User: The target is the Bacteriophage CI repressor N-terminal domain-containing protein from Arcobacteraceae.
Target sequence: MMINKFNEFISKFKFITHLNTDIDVARELKIDNSTFATMKRNDRIPYEQVINYCKDKCIDLNWIINIKNN
Starting binder, a nanobody numbered sequentially along its chain: QVQLVESGGGLVQAGGSLRLSCAVSGRTSSTLRLGWFRQAPGKEREFVAGIRVSDDDPYVADSAKGRFTISRDNAKNSVYLQMDSLKPEDTALYYCAAYDRRRLESTGKIETKLYWGQGTQVTVSS

Computed backbone of the complex, before any changes:
Amino acid sequence: MMINKFNEFISKFKFITHLNTDIDVARELKIDNSTFATMKRNDRIPYEQVINYCKDKCIDLNWIINIKNN
Amino acid sequence: QVQLVESGGGLVQAGGSLRLSCAVSGRTSSTLRLGWFRQAPGKEREFVAGIRVSDDDPYVADSAKGRFTISRDNAKNSVYLQMDSLKPEDTALYYCAAYDRRRLESTGKIETKLYWGQGTQVTVSS
């Protein structure tokens, strides 16, 4: 896949949560800033934290992290 | 249901300005979020700007900061994207988006829905 998975995830996440910065997103997901920055650089979505967040907020997980049909 | 209709796209010279409009109709809630995404050829759809309807609090992507402004006119049920200092790399199909989160009275279940408009093309020539 040519599309950056982290960039797509974070775009959608910022929109639905009204968060402006990567630092705010990391705090919302309870991930330390240096770890989150490394995940961004390596195109790695923090799946466990995102799944837990979406479950708690009743957000459609497939919309946020769907990597097969999109 | 929510319906979104974009307008205002077109061809503009680099350094120019353009204002996109999105007419919002249908049933909405006070927790509605409205925004703009864009998709250039061969790239993912990326977030540009959003606004929370409850308090009109705007937020913009880093690529748009200082150049794009999102606003809303409650009386006209419309959301706008003012784009200034346009660059060729801003060329894309721009989508209006709506995210609605509400509790269904009949079941008590929380429901989330994401809506997209059809898109409006913005082309910035050098």
Nothing here has been tested at the bench; the structures and every effect on binding are a model's predictions. The first candidate is p.Thr112Gly, in CDR3. How does it fare?

Reply: It is computed to be strongly favorable, and it becomes the current lead. Thr112's side chain hydrogen-bonds to the backbone of the target's Cys58. Gly112 gives that up and only grazes the target's Asp60. Elsewhere, the binder's Arg45 gains a salt bridge with the target's Glu8, and Leu114 now rests on the target's Lys12. A likely reason is that the small glycine lets the rest of the interface settle better, which outweighs one lost bond.

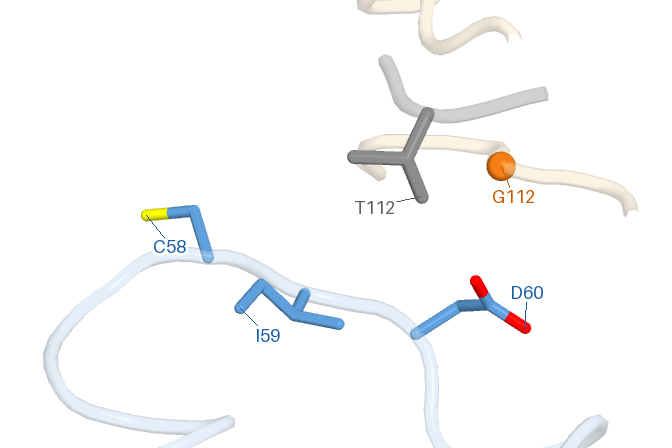
Close-up of p.Thr112Gly, with the old side chain in gray, the new residue in orange and the target's Cys58, Ile59 and Asp60 in blue. These views use one predicted model apiece and draw its polar contacts as dashes; the discussion ignores those that don't recur across predictions.

User: Next is p.Ser29Glu/Glu111Tyr, one replacement in CDR1 and one in CDR3.

Reply: This pair is a better predicted binder than the current lead and takes its place. Position 29 has no steady contact with the target before or after. Glu111 has none either, but Tyr111 lies against the target's Asp60. Replacing an acid near an acidic target residue with a neutral aromatic probably helps, though the two replacements are not separated. The gain comes despite Arg33 losing its hydrogen bond to the backbone of the target's Ile16.

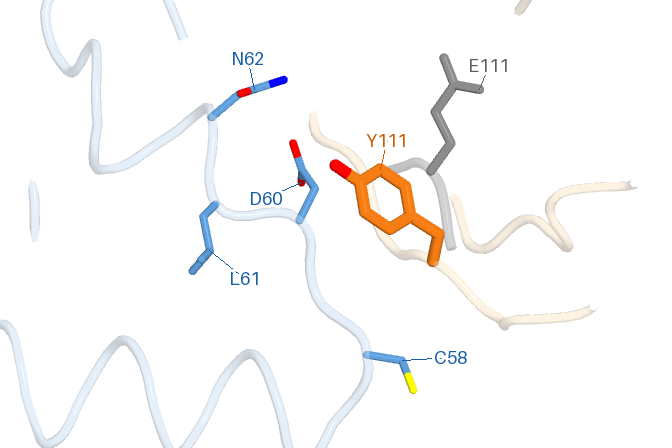
Close-up of p.Glu111Tyr beside the target's Cys58, Asp60, Leu61 and Asn62.

User: What about p.Tyr99Leu/Ile110Tyr, both in CDR3?

Reply: It is expected to be a far weaker binder, so the current lead stays. Tyr99 touches the target's Ile16 and Ile59; Leu99 keeps Ile16 and exchanges Ile59 for Trp63. Position 110 only brushes the target's Cys58, whether it is Ile or Tyr. The clearer losses lie elsewhere: Asp57's hydrogen bond to the target's His18, Lys113's contact with Asp60 and Trp116's contact with Lys12. Which replacement is responsible cannot be told from this pair.

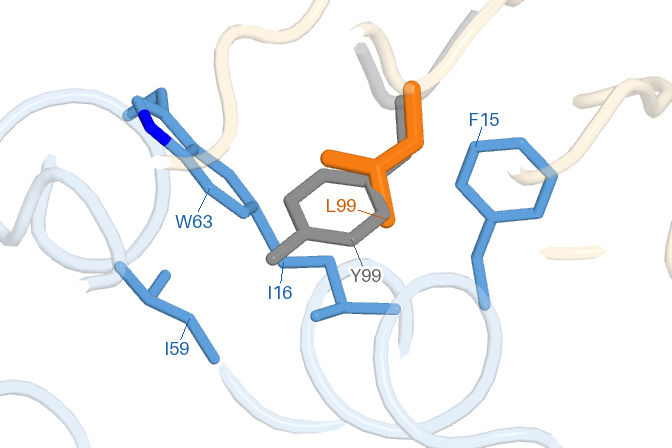
Close-up of p.Tyr99Leu with the target's Phe15, Ile16, Ile59 and Trp63.

User: Now p.Tyr99Leu again, but paired with p.Leu104Tyr, also in CDR3: p.Tyr99Leu/Leu104Tyr.

Reply: This time the change is computed to be favorable, and the pair joins the current lead. Leu99 still covers the target's Ile16 but no longer reaches Ile59. Leu104 has no steady partner, whereas Tyr104 forms a hydrogen bond with the target's Asp60. That polar bond to an acid is a plausible source of the gain. The result also shows that Leu99 is acceptable in the right company, which casts some suspicion on Tyr110 in the previous candidate.

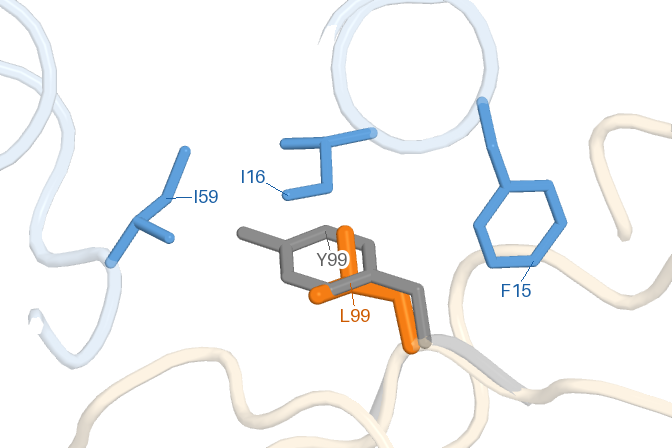
Close-up of p.Tyr99Leu with the target's Phe15, Ile16 and Ile59.

User: How does p.Gly35Ser/Leu114Pro do, with one replacement in CDR1 and one in CDR3?

Reply: Far worse: it is a much poorer predicted binder, and the current lead is kept. Gly35 sits close to the target's Phe15 with only slight contact, while Leu114 nestles against the target's Lys12, Phe15 and Trp63. The model does not place this variant reliably, so there are no new contacts to read. Losing leucine's greasy side chain may hurt, but so may the added serine.

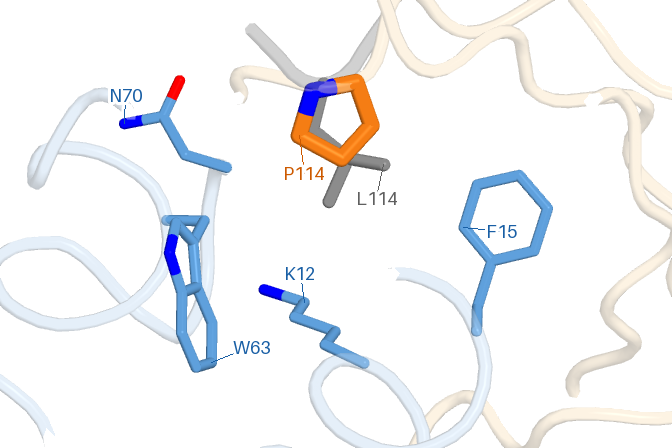
Close-up of p.Leu114Pro, the variant laid onto the earlier design's pose, with the target's Lys12, Phe15, Trp63 and Asn70.

User: And p.Gly35Asp on its own?

Reply: It is computed to be strongly unfavorable and is not carried forward. Gly35 lies at the edge of the target's Phe15, and the position of Asp35 on the target cannot be predicted with confidence. The likely trouble is a larger, charged side chain arriving where glycine has none, next to an aromatic ring.

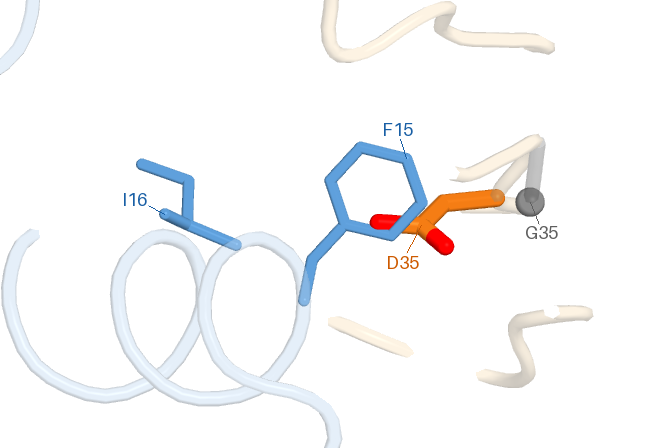
Close-up of p.Gly35Asp, the variant laid onto the earlier design's pose, with the target's Phe15 and Ile16.

User: In CDR2, what happens with p.Asp57Gly?

Reply: The variant is expected to be a far weaker binder, leaving the current lead in place. Asp57 both hydrogen-bonds to the target's His18 and lies against it. Glycine has no side chain to do either, which probably accounts for much of the loss. The variant's own binding pose is too uncertain to show what replaces those contacts.

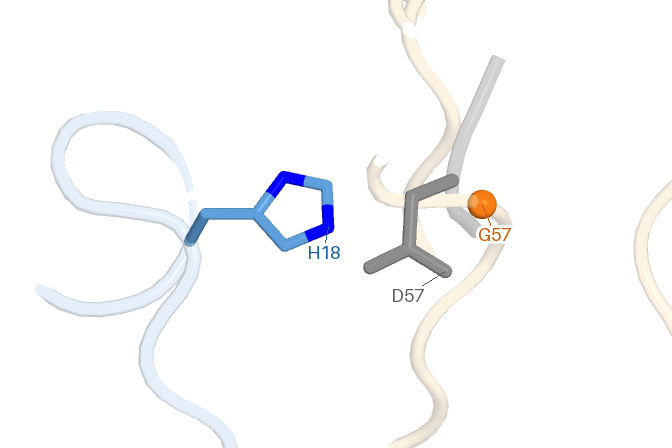
Close-up of p.Asp57Gly with the target's His18.

User: Consider p.Arg52Ser/Gly112Leu, in CDR2 and CDR3.

Reply: It is a poorer predicted binder, by a plain rather than a large margin, and the current lead stands. Arg52 rests on the target's His18; Ser52 hydrogen-bonds to it instead. Gly112 pairs backbone to backbone with the target's Cys58 and Asp60. Leu112 loses both links, touching Ile59 and Leu61 and bonding through its backbone to Trp63. Arg45 also loses some of its hold on the target's Glu8 and Lys68. Leucine's bulk may disturb the close backbone pairing, but the pair leaves the blame shared.

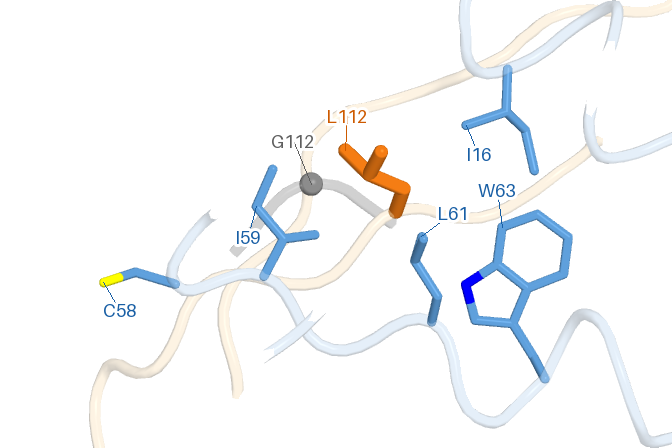
Close-up of p.Gly112Leu with the target's Ile16, Cys58, Ile59, Leu61 and Trp63.

User: Two neighbors in CDR3 come next: p.Ala98Leu/Leu99Glu.

Reply: The model rates this much lower, a far poorer predicted binder, so the current lead is unchanged. Ala98 grazes the target's Phe15, and Leu98 has no steady contact. Glu99 touches the target's Phe15, Ile16 and Trp63, more residues than Leu99 does. More contact is not better here, perhaps because a charged group suits those hydrophobic neighbors badly. Lys113 and Trp116 also lose their contacts with the target's Asp60 and Lys12.

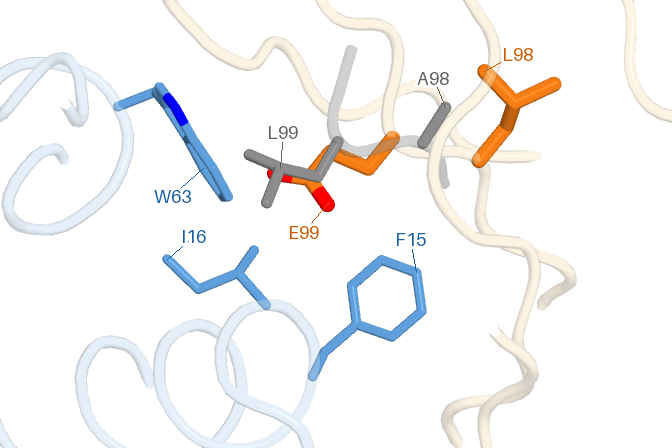
Close-up of p.Ala98Leu/Leu99Glu with the target's Phe15, Ile16 and Trp63.

User: Back in CDR2, how about p.Asp57Thr/Tyr59Ala?

Reply: Together they are computed to be strongly unfavorable, and neither is kept. Asp57's side-chain bond to the target's His18 gives way to one from Thr57's backbone. Tyr59 hydrogen-bonds to the backbone of the target's Phe15 and covers Phe15 and His18; Ala59 reaches only His18. The binder's Arg45 also loses its salt bridge with Glu8. Alanine is probably too small to fill tyrosine's place, though its share of the loss is not isolated.

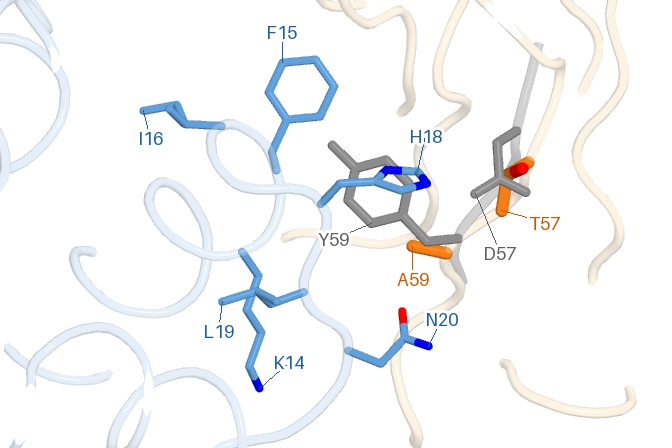
Close-up of p.Asp57Thr/Tyr59Ala with the target's Lys14, Phe15, Ile16, His18, Leu19 and Asn20.

User: What does p.Leu114Phe do in CDR3?

Reply: It is expected to bind far more weakly, and the current lead remains. Phe114 still touches the target's Lys12 and Phe15 but swaps Trp63 for Ile16. Meanwhile, Arg45 loses its contacts with the target's Glu8, including the salt bridge. Both side chains are hydrophobic, so the larger ring's size is the likelier problem.

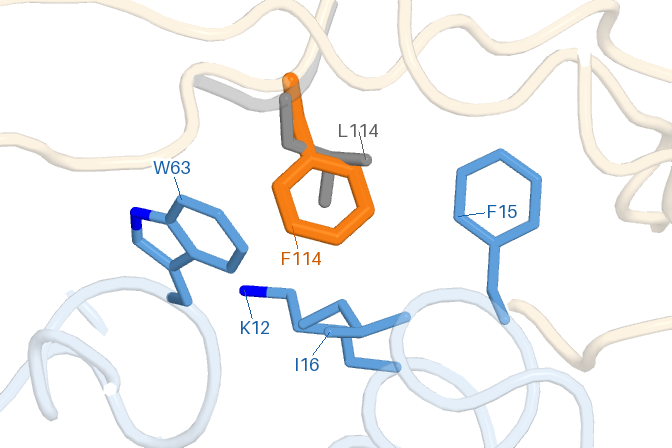
Close-up of p.Leu114Phe, the old binder laid onto the new pose, with the target's Lys12, Phe15, Ile16 and Trp63.

User: The same replacement also appears with one in CDR2, as p.Tyr59Met/Leu114Phe.

Reply: This is again a far poorer predicted binder than the current lead, which holds. Met59 spreads over the target's Lys14, His18, Leu19 and Asn20 but loses Tyr59's contact with Phe15 and the hydrogen bond to its backbone. Phe114 keeps Phe15 and Trp63 but drops Lys12. Since Phe114 alone is already strongly unfavorable, methionine's own effect stays unknown.

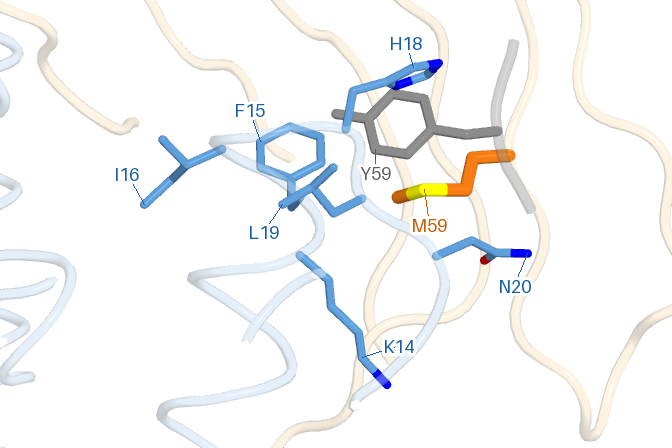
Close-up of p.Tyr59Met with the target's Lys14, Phe15, Ile16, His18, Leu19 and Asn20.

User: And p.Tyr59Thr/Lys113Asn, in CDR2 and CDR3?

Reply: A large predicted loss follows, and the pair is set aside. Thr59 touches the target's His18 and Asn20 but no longer Phe15, and the hydrogen bond to Phe15's backbone is gone. Lys113 lies against the target's Asp60; Asn113 merely skims Trp63. Exchanging a positive lysine for a neutral residue near an acid may cost something, as may the smaller side chain at 59.

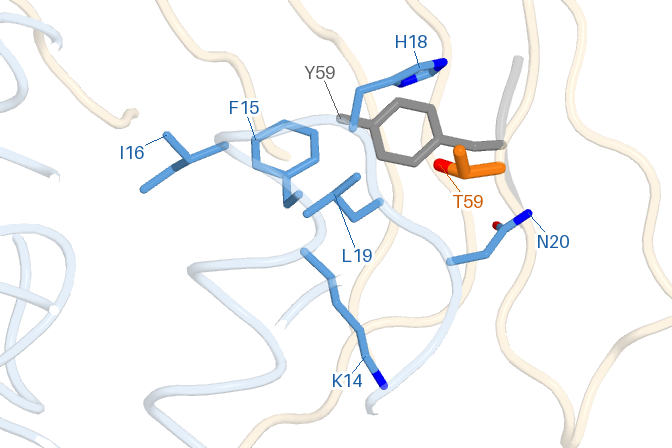
Close-up of p.Tyr59Thr with the target's Lys14, Phe15, Ile16, His18, Leu19 and Asn20.

User: Does p.Tyr59Phe/Tyr104Asn, again in CDR2 and CDR3, change the picture?

Reply: No; it is computed to be strongly unfavorable, and the current lead stays. Phe59 retains the ring and its contacts with the target's Phe15 and His18, adding Leu19, but without tyrosine's hydroxyl it loses the bond to Phe15's backbone. Asn104 has no steady contact, so the hydrogen bond to the target's Asp60 disappears too. Two lost polar bonds are a reasonable explanation, with no way to rank them.

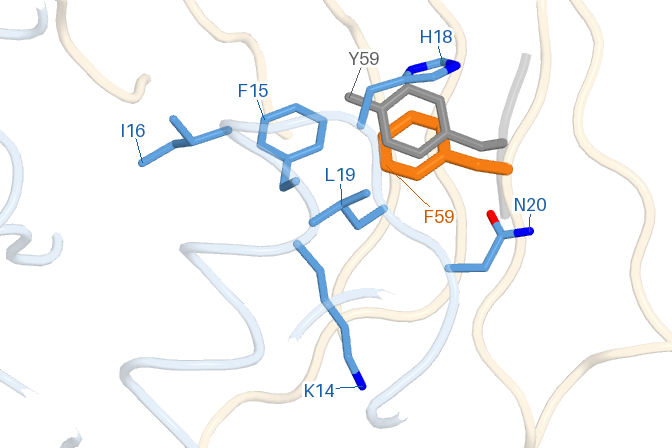
Close-up of p.Tyr59Phe with the target's Lys14, Phe15, Ile16, His18, Leu19 and Asn20.

User: In CDR1, what about p.Arg33Tyr?

Reply: It is expected to be a far weaker binder and is not adopted. Both Arg33 and Tyr33 lie against the target's Phe15, so the local contact does not explain the result. The whole binder shifts on the target, however: Glu44 loses Asn7, and Arg45 loses part of its hold on Glu8. Why the swap causes this is not clear from the contacts.

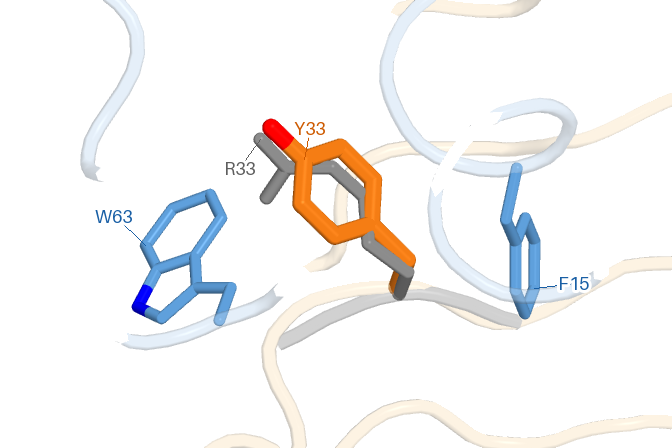
Close-up of p.Arg33Tyr, the old binder laid onto the new pose, with the target's Phe15 and Trp63.

User: Then p.Leu34Ile/Leu99Gly, in CDR1 and CDR3?

Reply: The pair is a far poorer predicted binder, and the current lead is retained. Leu34 makes only marginal contact with the target's Phe15, while Leu99 covers Ile16. Gly99 has no side chain to cover it, a probable cost, but the variant has no dependable predicted placement and Ile34 may contribute.

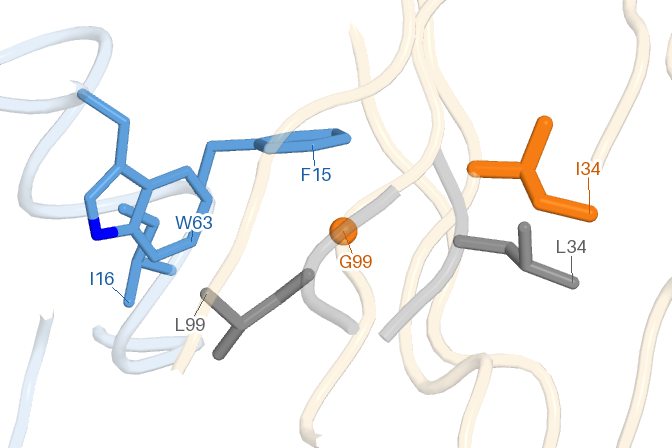
Close-up of p.Leu34Ile/Leu99Gly with the target's Phe15, Ile16 and Trp63.

User: What does p.Gly35Ser do alone?

Reply: By itself it is computed to be strongly unfavorable, so the current lead stands. This shows that Ser35 is enough to spoil the earlier pair with Pro114, whose own effect remains open. Even a small polar side chain seems too much beside the target's Phe15, although the variant's pose is again unreliable.

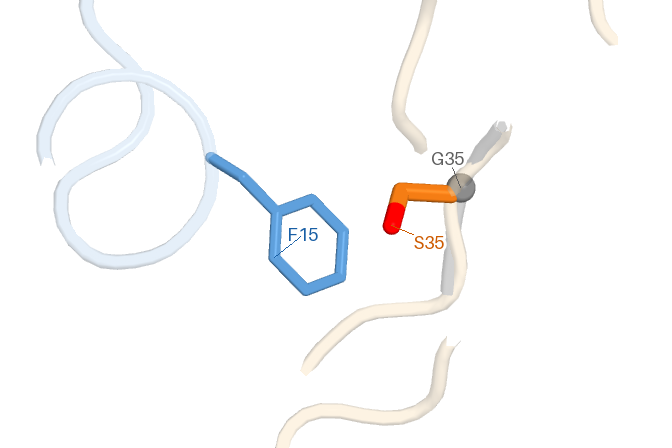
Close-up of p.Gly35Ser, the variant laid onto the earlier design's pose, with the target's Phe15.

User: Last, p.Ala98Val/Tyr111Asp, both in CDR3.

Reply: It is expected to bind much more weakly and is dropped. Tyr111 lies against the target's Cys58 and Asp60; Asp111 barely meets Asp60 and Trp63. Val98 loses Ala98's faint touch on Phe15, and Gly112 loses its backbone pairing with Cys58. Placing an acid near the target's acidic Asp60 is a likely fault, though valine's part is not separated.

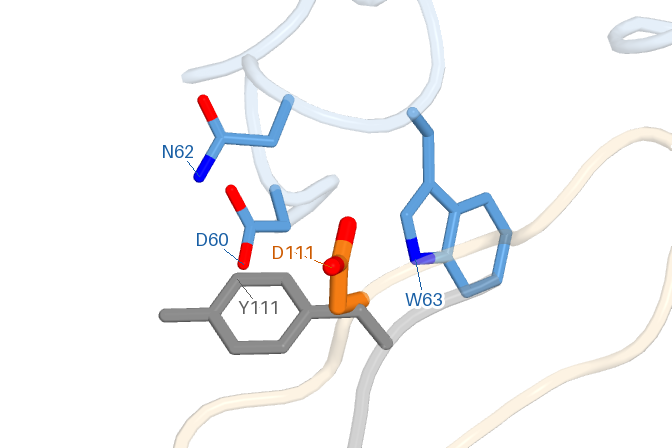
Close-up of p.Tyr111Asp, the old binder laid onto the new pose, with the target's Asp60, Asn62 and Trp63.

User: Which design finishes as the best?

Reply: The one carrying p.Ser29Glu/Tyr99Leu/Leu104Tyr/Glu111Tyr/Thr112Gly, a far better predicted binder than the start.
Final sequence: QVQLVESGGGLVQAGGSLRLSCAVSGRTESTLRLGWFRQAPGKEREFVAGIRVSDDDPYVADSAKGRFTISRDNAKNSVYLQMDSLKPEDTALYYCAALDRRRYESTGKIYGKLYWGQGTQVTVSS

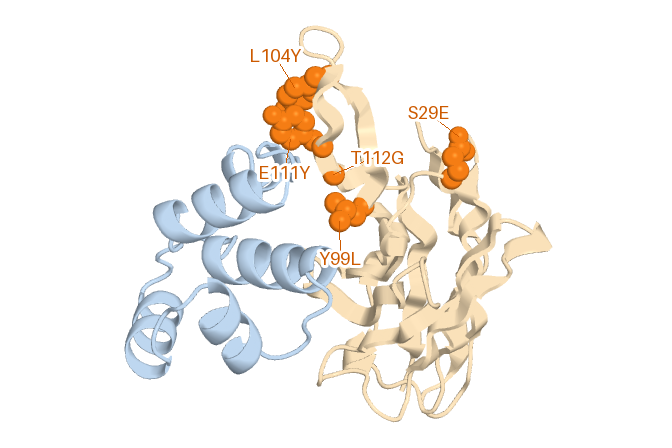
The whole final complex, with the target in pale blue, the binder in pale orange and the side chains that differ from the start as orange spheres.

User: So what does this target want from a binder?

Reply: The predictions favor a snug hydrophobic center around the target's Phe15, Ile16 and Trp63, ringed by polar contacts. At the center, Leu114 fits and the larger Phe does not. Leu99 works beside Tyr104, while Glu or Gly at 99 appears only in pairs that fare far worse. Gly35 should stay bare, since Ser and Asp each fail alone.

Around it, Asp57 should keep its side chain for the target's His18. Tyr59 offers both a ring and a hydrogen bond; Ala, Met, Thr and Phe all accompany large predicted losses, though never alone. Arg33 is best left, for reasons the contacts do not settle. Near the target's Asp60, the predictions favor Gly112 and, less certainly because they were tested in pairs, Tyr104 and Tyr111. Arg45, never varied, is worth protecting for its salt bridge with the target's Glu8.

What to avoid is added bulk at 35 or 114, acids near Asp60, and probably a charge at 99.